Scientist: What sort of surface does this 80-residue minibinder cover? Its target is listed as thymidylate synthase from an unclassified member of the Acidobacteriota, and the sequence may be just one domain.

The target is: MLLEDSLEISEDAVYRELDGEAVLLNLDTGIYFGLNGTGTRIWNLIAQHGTLQRVLDAMAEEYDASPHSLENDLLQLACQLSEKGLVRVAQIPDRVGDGETR

The starting binder is: SNHLMYWYPPGEGKPPEQFMSLRMKEMLLSLLLNAIEKEAPEKLPRVERLVEEFYENYDDPVKTEEIAREVMRIVREAVQ

The two are predicted to dock like this:
């Protein structure tokens, strides 16, 4: 998982937010998770279809943690979300690994 | 401060980092009701009865967990 990656929310992922926290459910696997306030904010930033770098930049404006701590938290959460089938790395229409863009 | 994501299904060999609170069980049931209403509305009466039973046993963490698990099973079967 890299900062230049963009994530798409899986079609199997559903969530509900209450009081700044959230529950995520993967309908296909039946696995569910709670997100705290920071995790819920990161989820909402990912849903805005930006790169992880743009998510990190937004986090840095909102939180007083060190940049390395924020980056580690973001990438760890993103990897966990991907591993659990709640997000995936957005596919480039012209193919992965091609190096050519359209 | 690094507890961004916690919980996974009950019965996994590794315990969840925290037990799901009653509030989180309610949020989960709300998600499951929404899913069953969309995917298999014919099962809604059974799920609604389970939700009633959940609230009748609200102070029983074992029973509420058991009910949430049963609703999850119904939804997963309906989605497949």
């Amino acid at each position: 998982m890299l900062l230049e990656d963009s994530l798409e929310i899986s079609e199997d992922a559903v969530y509900r937010e209450l009081d700044g926290e959230a529950v995520l459910l993967n309908l296909d696997t039946g696995i569910y998770f709670g997100l705290n306030g920071t995790g819920t904010r990161i989820w909402n930033l990912i849903a805005q279809h930006g790169t992880l770098q743009r998510v990190l930049d937004a986090m840095a404006e909102e939180y007083d943690a060190s940049p390395h701590s924020l980056e580690n938290d973001l990438l760890q959460l993103a990897c966990q979300l991907s591993e659990k089938g709640l997000v995936r790395v957005a596919q480039i229409p012209d193919r992965v690994g091609d190096g050519e863009t359209r | 401060s690094n507890h961004l994501m916690y919980w996974y299904p009950p019965g996994e060999g590794k315990p969840p980092e925290q037990f799901m609170s009653l509030r989180m069980k309610e949020m989960l049931l709300s998600l499951l009701l929404n899913a069953i209403e969309k995917e298999a509305p014919e099962k809604l009466p059974r799920v609604e009865r389970l939700v009633e039973e959940f609230y009748e046993n609200y102070d029983d963490p074992v029973k509420t967990e058991e009910i949430a698990r049963e609703v999850m099973r119904i939804v997963r079967e309906a989605v497949q």

Colleague: It covers a group of strands bearing the target's V14, R16, V23, L25, Y32 and F33, along with adjoining loops and part of a helix around L77. None of these binders has been made or assayed, so structures and outcomes alike are computed predictions.

Scientist: The first trial makes two swaps in the binder, L28D and M72Q. What do they replace?

Colleague: Both are hydrophobic helix residues. L28 rests on the target's Y32, and M72 on its L25, G30 and Y32. The pair is predicted to be damaging, and the variant has no reliable placement. Burying polar groups in this patch is probably costly, though either swap could be responsible. The start remains the working design.

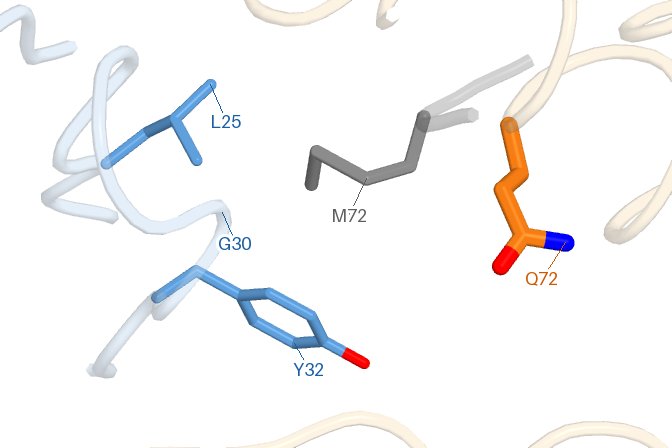
M72Q is overlaid on the earlier pose near target L25, G30 and Y32, with the old side chain gray, the new one orange and target residues blue. The close-ups each come from a single predicted structure, whose polar contacts are dashed; the text counts only contacts that most of the models share.

Scientist: What about P10S?

Colleague: This binder proline sits in a loop, with no consistent target contact. Serine is predicted to be tolerated. It lies against the target's Y32, but that contact seems to add little, and proline stays.

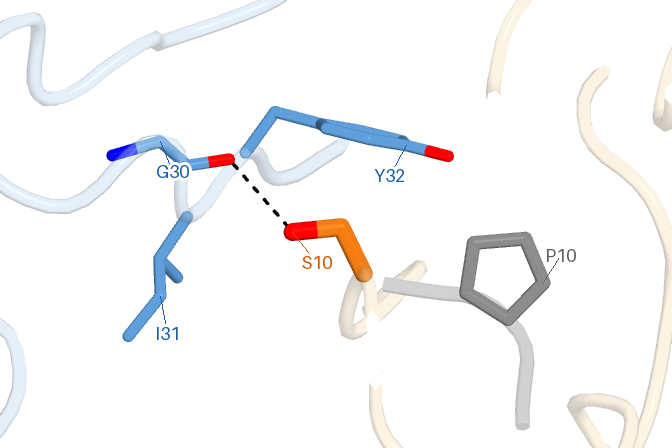
P10S is shown near target G30, I31 and Y32, with the old binder overlaid on the new pose.

Scientist: How do M20V and R76S fare together?

Colleague: The binder's M20 reaches from a loop to target Y32. R76, on its third helix, lies against target T29 and G30 and hydrogen-bonds to the backbone of D28 and T29. Replacing both is predicted to be damaging, so neither swap is kept. The binding arrangement becomes uncertain. The shorter side chains may fail to reach their partners, but their effects cannot be separated.

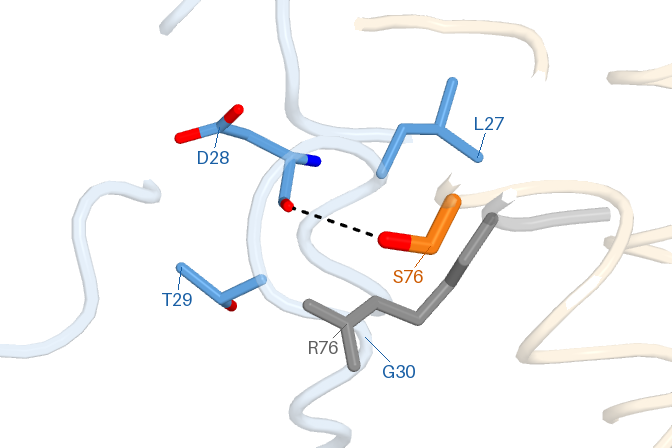
R76S is shown beside target L27, D28, T29 and G30.

Scientist: And L31W with A35L, on the binder's first helix?

Colleague: L31 nestles against the target's V14, Y15 and R16, while A35 has no regular partner. This trial is predicted to be damaging and is set aside. No dependable bound structure emerges. Tryptophan may be too bulky for the space leucine fills, although A35L could also contribute.

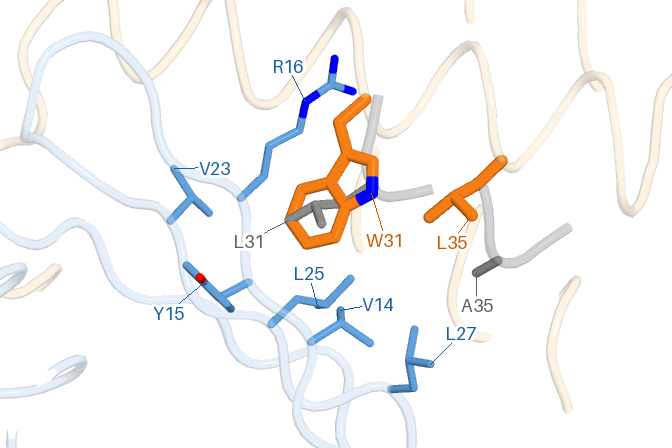
L31W and A35L are shown with target V14, Y15, R16, V23, L25 and L27.

Scientist: Back in the binder's loop, what does P10R do?

Colleague: Again, the proline has no lasting contact to lose. The swap is predicted to be tolerated, with no gain, and is not carried forward. The binder shifts on the target, yet arginine finds no stable partner, suggesting that this side chain matters little.

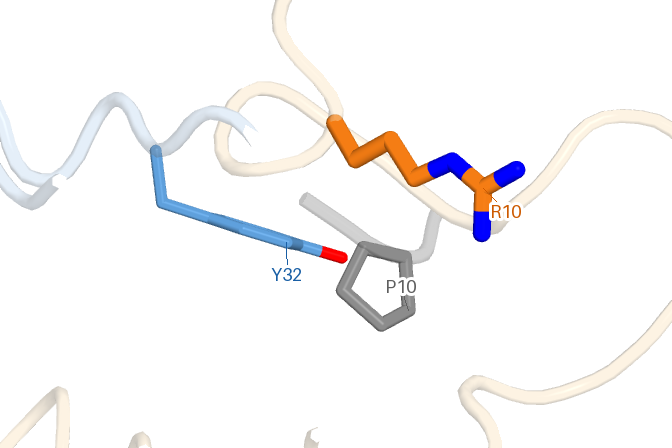
P10R is shown near target Y32, with the old binder overlaid on the new pose.

Scientist: What happens with N34D and A35I?

Colleague: Neither original residue, on the binder's first helix, consistently meets the target. Together the swaps are predicted to be advantageous, and both enter the working design. D34 forms a salt bridge with target R16, while I35 grazes target V14, L25 and L27. Pairing a carboxylate with arginine is a plausible benefit, but the extra hydrophobic bulk may help too.

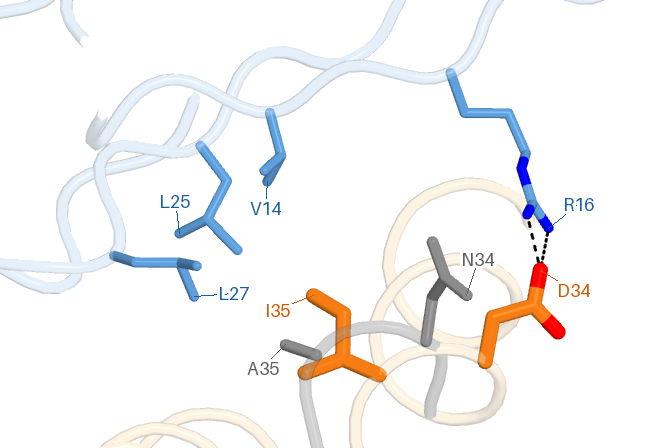
N34D and A35I are shown with target V14, R16, L25 and L27.

Scientist: How about W7E, on the binder's strand?

Colleague: Tryptophan lies against the target's F33, L77 and Q80. Glutamate is predicted to be advantageous and is kept. It contacts target I31 and F33 and makes a salt bridge with K84. The binder's L4 and M5 also gain contacts with target L77 and L81, respectively. Glutamate probably suits this spot because its carbon stem can cover nonpolar surface while its charged tip reaches the lysine.

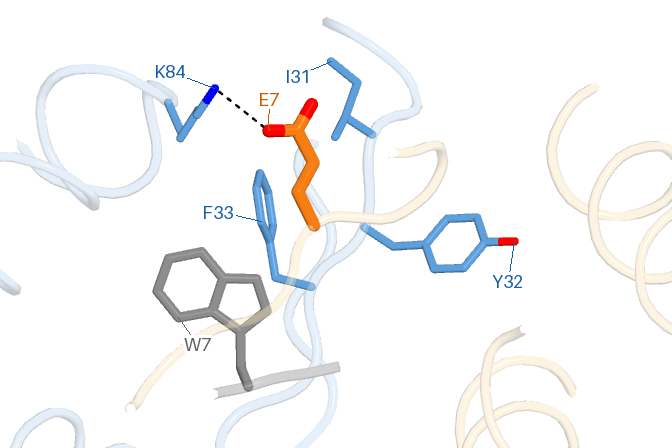
W7E is shown with target I31, Y32, F33 and K84, with the old binder overlaid on the new pose.

Scientist: R23D reverses a charge on the binder's first helix. What follows?

Colleague: The arginine forms a salt bridge with target D19. The reversal is predicted to be tolerated, leaving things about level. Aspartate makes no persistent contact, so the bridge appears dispensable, perhaps because water competes for those charges. The working design retains R23.

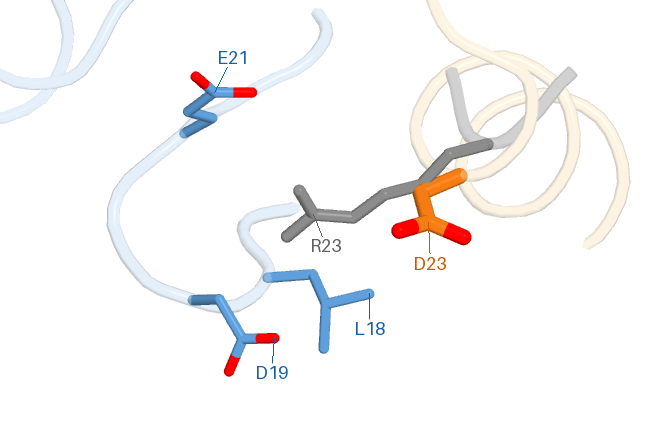
R23D is shown near target L18, D19 and E21.

Scientist: And N2Q, near the binder's amino terminus?

Colleague: From its loop, N2 hydrogen-bonds to the target's Q80. Lengthening it is predicted to be neutral, and asparagine stays. Glutamine has no regular partner, which suggests that this peripheral bond is worth little.

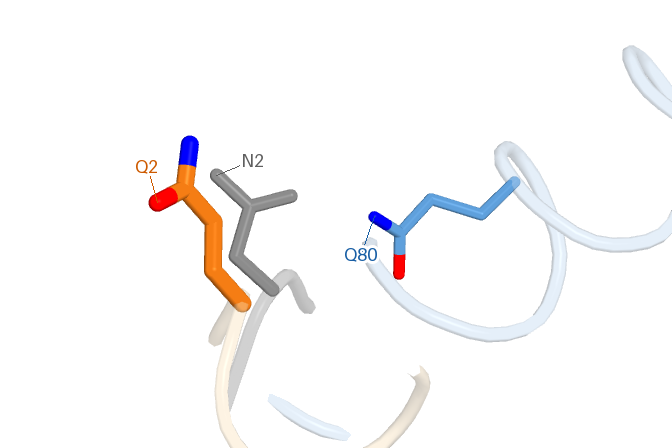
N2Q is shown beside target Q80.

Scientist: What does M72L do on its own?

Colleague: This methionine on the binder's third helix covers target L25, G30 and Y32. Leucine is predicted to be advantageous and joins the working design. It touches the same residues, so the contacts do not explain the gain. Possibly a less flexible hydrophobic side chain gives up less freedom on binding.

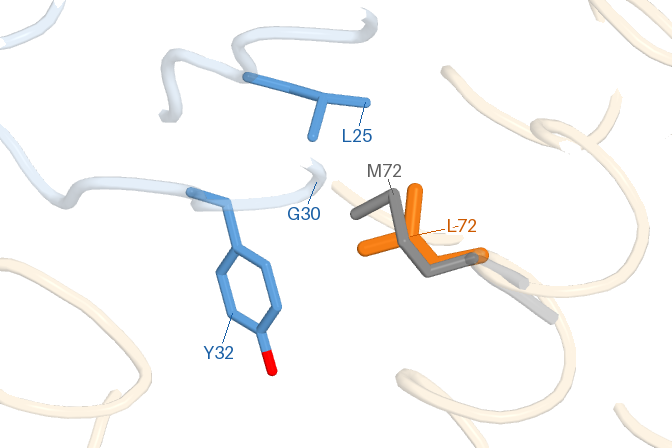
M72L is shown against target L25, G30 and Y32.

Scientist: The next trial combines M5Y with L72V. How does it compare?

Colleague: M5, on the binder's strand, touches target F33, L35, L77, Q80 and L81, and L72 covers the patch just described. The combination is predicted to be advantageous, and both swaps carry forward. Y5 keeps those partners except L81, while V72 keeps target L25 and Y32 but loses G30. Elsewhere, binder E7 gains packing with target K84, binder P9 with target I31, and binder M24 with target L35, while binder Y8 leaves target F33. The interface may settle more favorably overall, but neither swap can take sole credit.

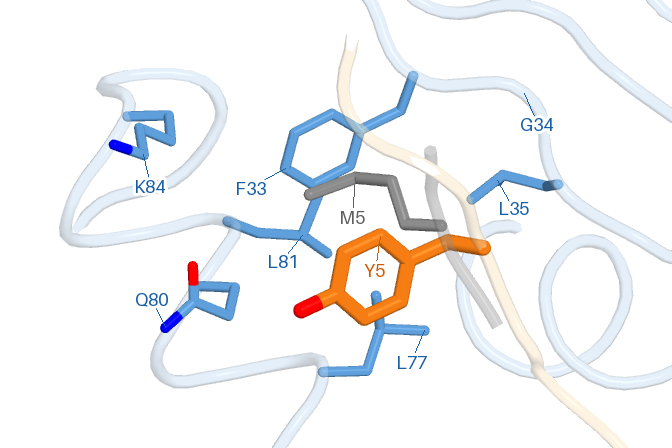
M5Y is shown among target residues including F33, L35, L77, Q80 and L81.

Scientist: What about H3P together with E65H?

Colleague: The binder's H3, in a loop, makes a backbone hydrogen bond to target N36. E65, on its third helix, hydrogen-bonds to target Y32. These swaps are predicted to be damaging and are dropped. H65 preserves its bond, but P3 only brushes target G34 and N36. Binder E7 and P9 lose their packing against target I31, and E7 against K84. Proline restricts the backbone and lacks an amide hydrogen, so it may unsettle the neighboring strand, though E65H could share the blame.

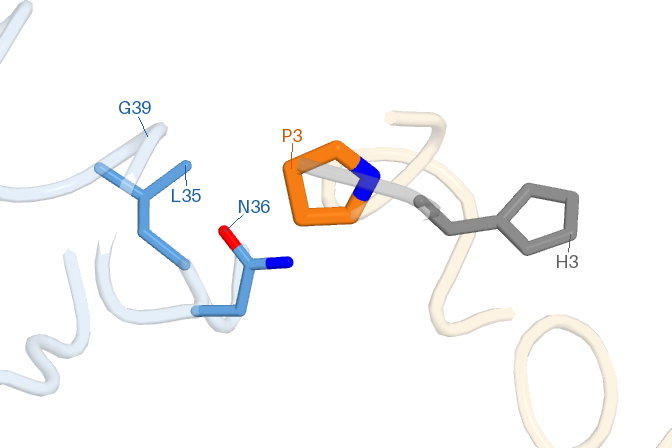
H3P is shown with target L35, N36 and G39.

Scientist: How does Y8L turn out?

Colleague: Y8, on the binder's strand, rests against target Y32, and their backbones are hydrogen-bonded. Leucine here is predicted to be damaging, so tyrosine remains. L8 scarcely reaches Y32, and the losses spread: binder L4 loses its backbone bond with target N36, binder Y5 its contact with target L35, and binder E7 its contact with target I31. The aromatic ring probably helps seat the whole strand.

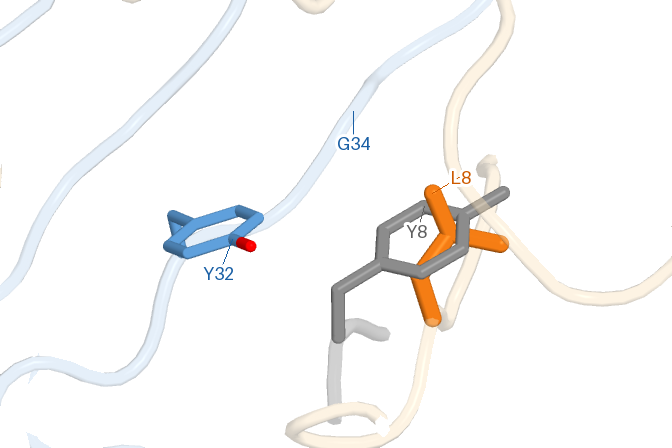
Y8L is shown beside target Y32 and G34.

Scientist: And L4F with D34H?

Colleague: The binder's loop residue L4 touches target T38 and D73 and pairs backbones with N36. Binder D34 holds the salt bridge to target R16. Changing both is predicted to be damaging, and the working design stands. F4 keeps leucine's contacts and adds target G39 and I42, while the binder's V79 and Q80 pick up target L27. However, H34 only skims target R16, and binder M27 loses contact with that arginine. The lost charge pairing may outweigh the added packing, although the trial does not isolate either swap.

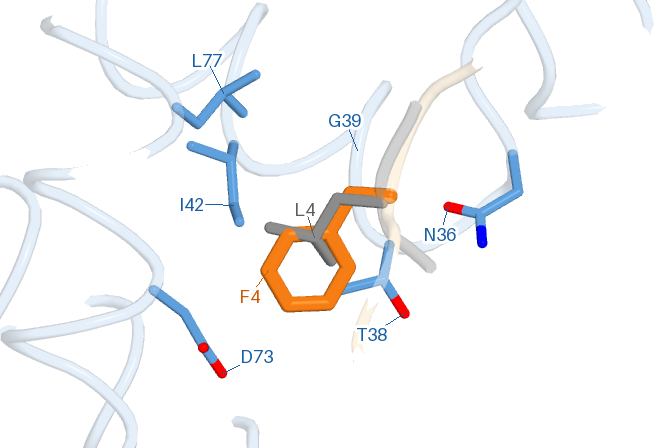
L4F is shown with target N36, T38, G39, I42, D73 and L77.

Scientist: What does Y5L do on the binder's strand?

Colleague: Tyrosine lies among target F33, L35, L77 and Q80. Leucine is predicted to be tolerated, with no advantage, so Y5 stays. L5 trades target L77 for L81. Binder Y8 regains target F33, while binder L4, P9 and M24 lose target D73, I31 and E21, respectively. This site seems to accept hydrophobic bulk with or without a ring.

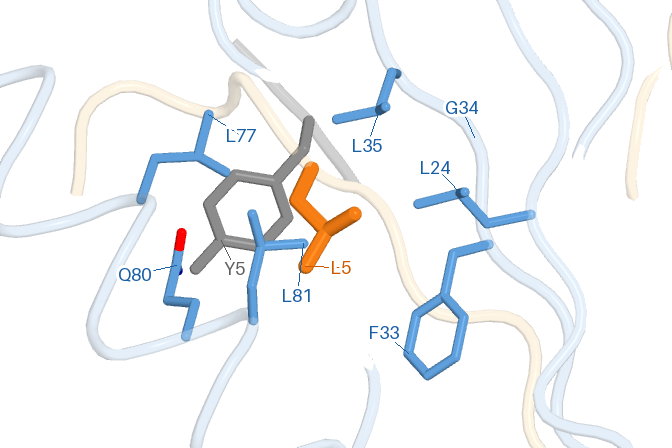
Y5L is shown among target residues including F33, L35, L77, Q80 and L81.

Scientist: What about E65L?

Colleague: This glutamate on the binder's third helix hydrogen-bonds to target Y32. Its replacement is predicted to be severely damaging and is not kept. Leucine makes only glancing contact with Y32, and its side chain cannot hydrogen-bond. The tyrosine's hydroxyl is probably left without a partner, which fits the milder setback in the histidine variant, where the bond survives.

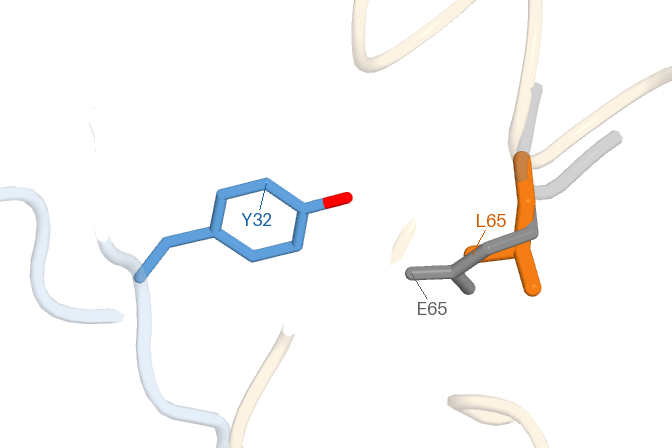
E65L is shown beside target Y32.

Scientist: Which variant ranks highest overall?

Colleague: The one carrying M5Y, W7E, N34D, A35I and, by way of leucine, M72V. It is predicted to be far better than the start, and its interface is modelled with confidence.

Its sequence is: SNHLYYEYPPGEGKPPEQFMSLRMKEMLLSLLLDIIEKEAPEKLPRVERLVEEFYENYDDPVKTEEIAREVVRIVREAVQ

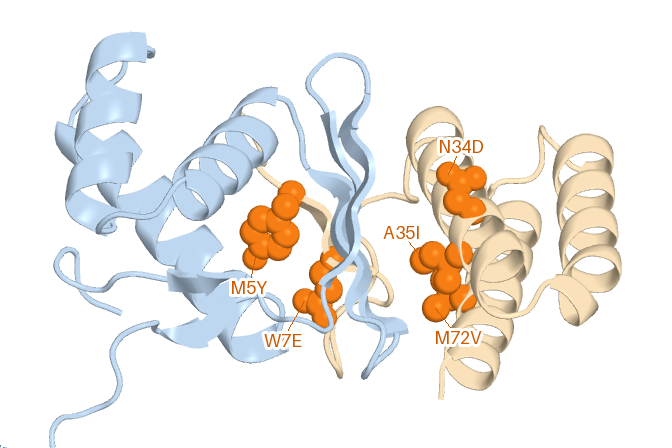
The whole final complex is shown with the target pale blue, the binder pale orange and side chains that differ from the start as orange spheres.

Scientist: So what does this target want from a binder?

Colleague: The predictions favor a binder strand and adjoining loop that pair backbones with target Y32, G34 and N36. Along that strand, they favor a sizable hydrophobic residue at position 5, glutamate at 7 facing target K84, and tyrosine at 8. Target Y32 appears central, with nonpolar cover from binder M20, L28 and a compact residue at 72, plus a hydrogen-bond partner at 65. Around target V14 and R16, the favored binder combination is L31, D34 and I35, while binder R76 bonds to the backbone of a target loop. Binder positions 2, 10 and 23 look permissive.

The clearest things to avoid are leucine at binder position 8 and especially at 65. Less certainly, because the swaps come in pairs, the predictions disfavor polar residues at 28 and 72, shorter ones at 20 and 76, tryptophan at 31, proline at 3 and loss of the negative charge at 34.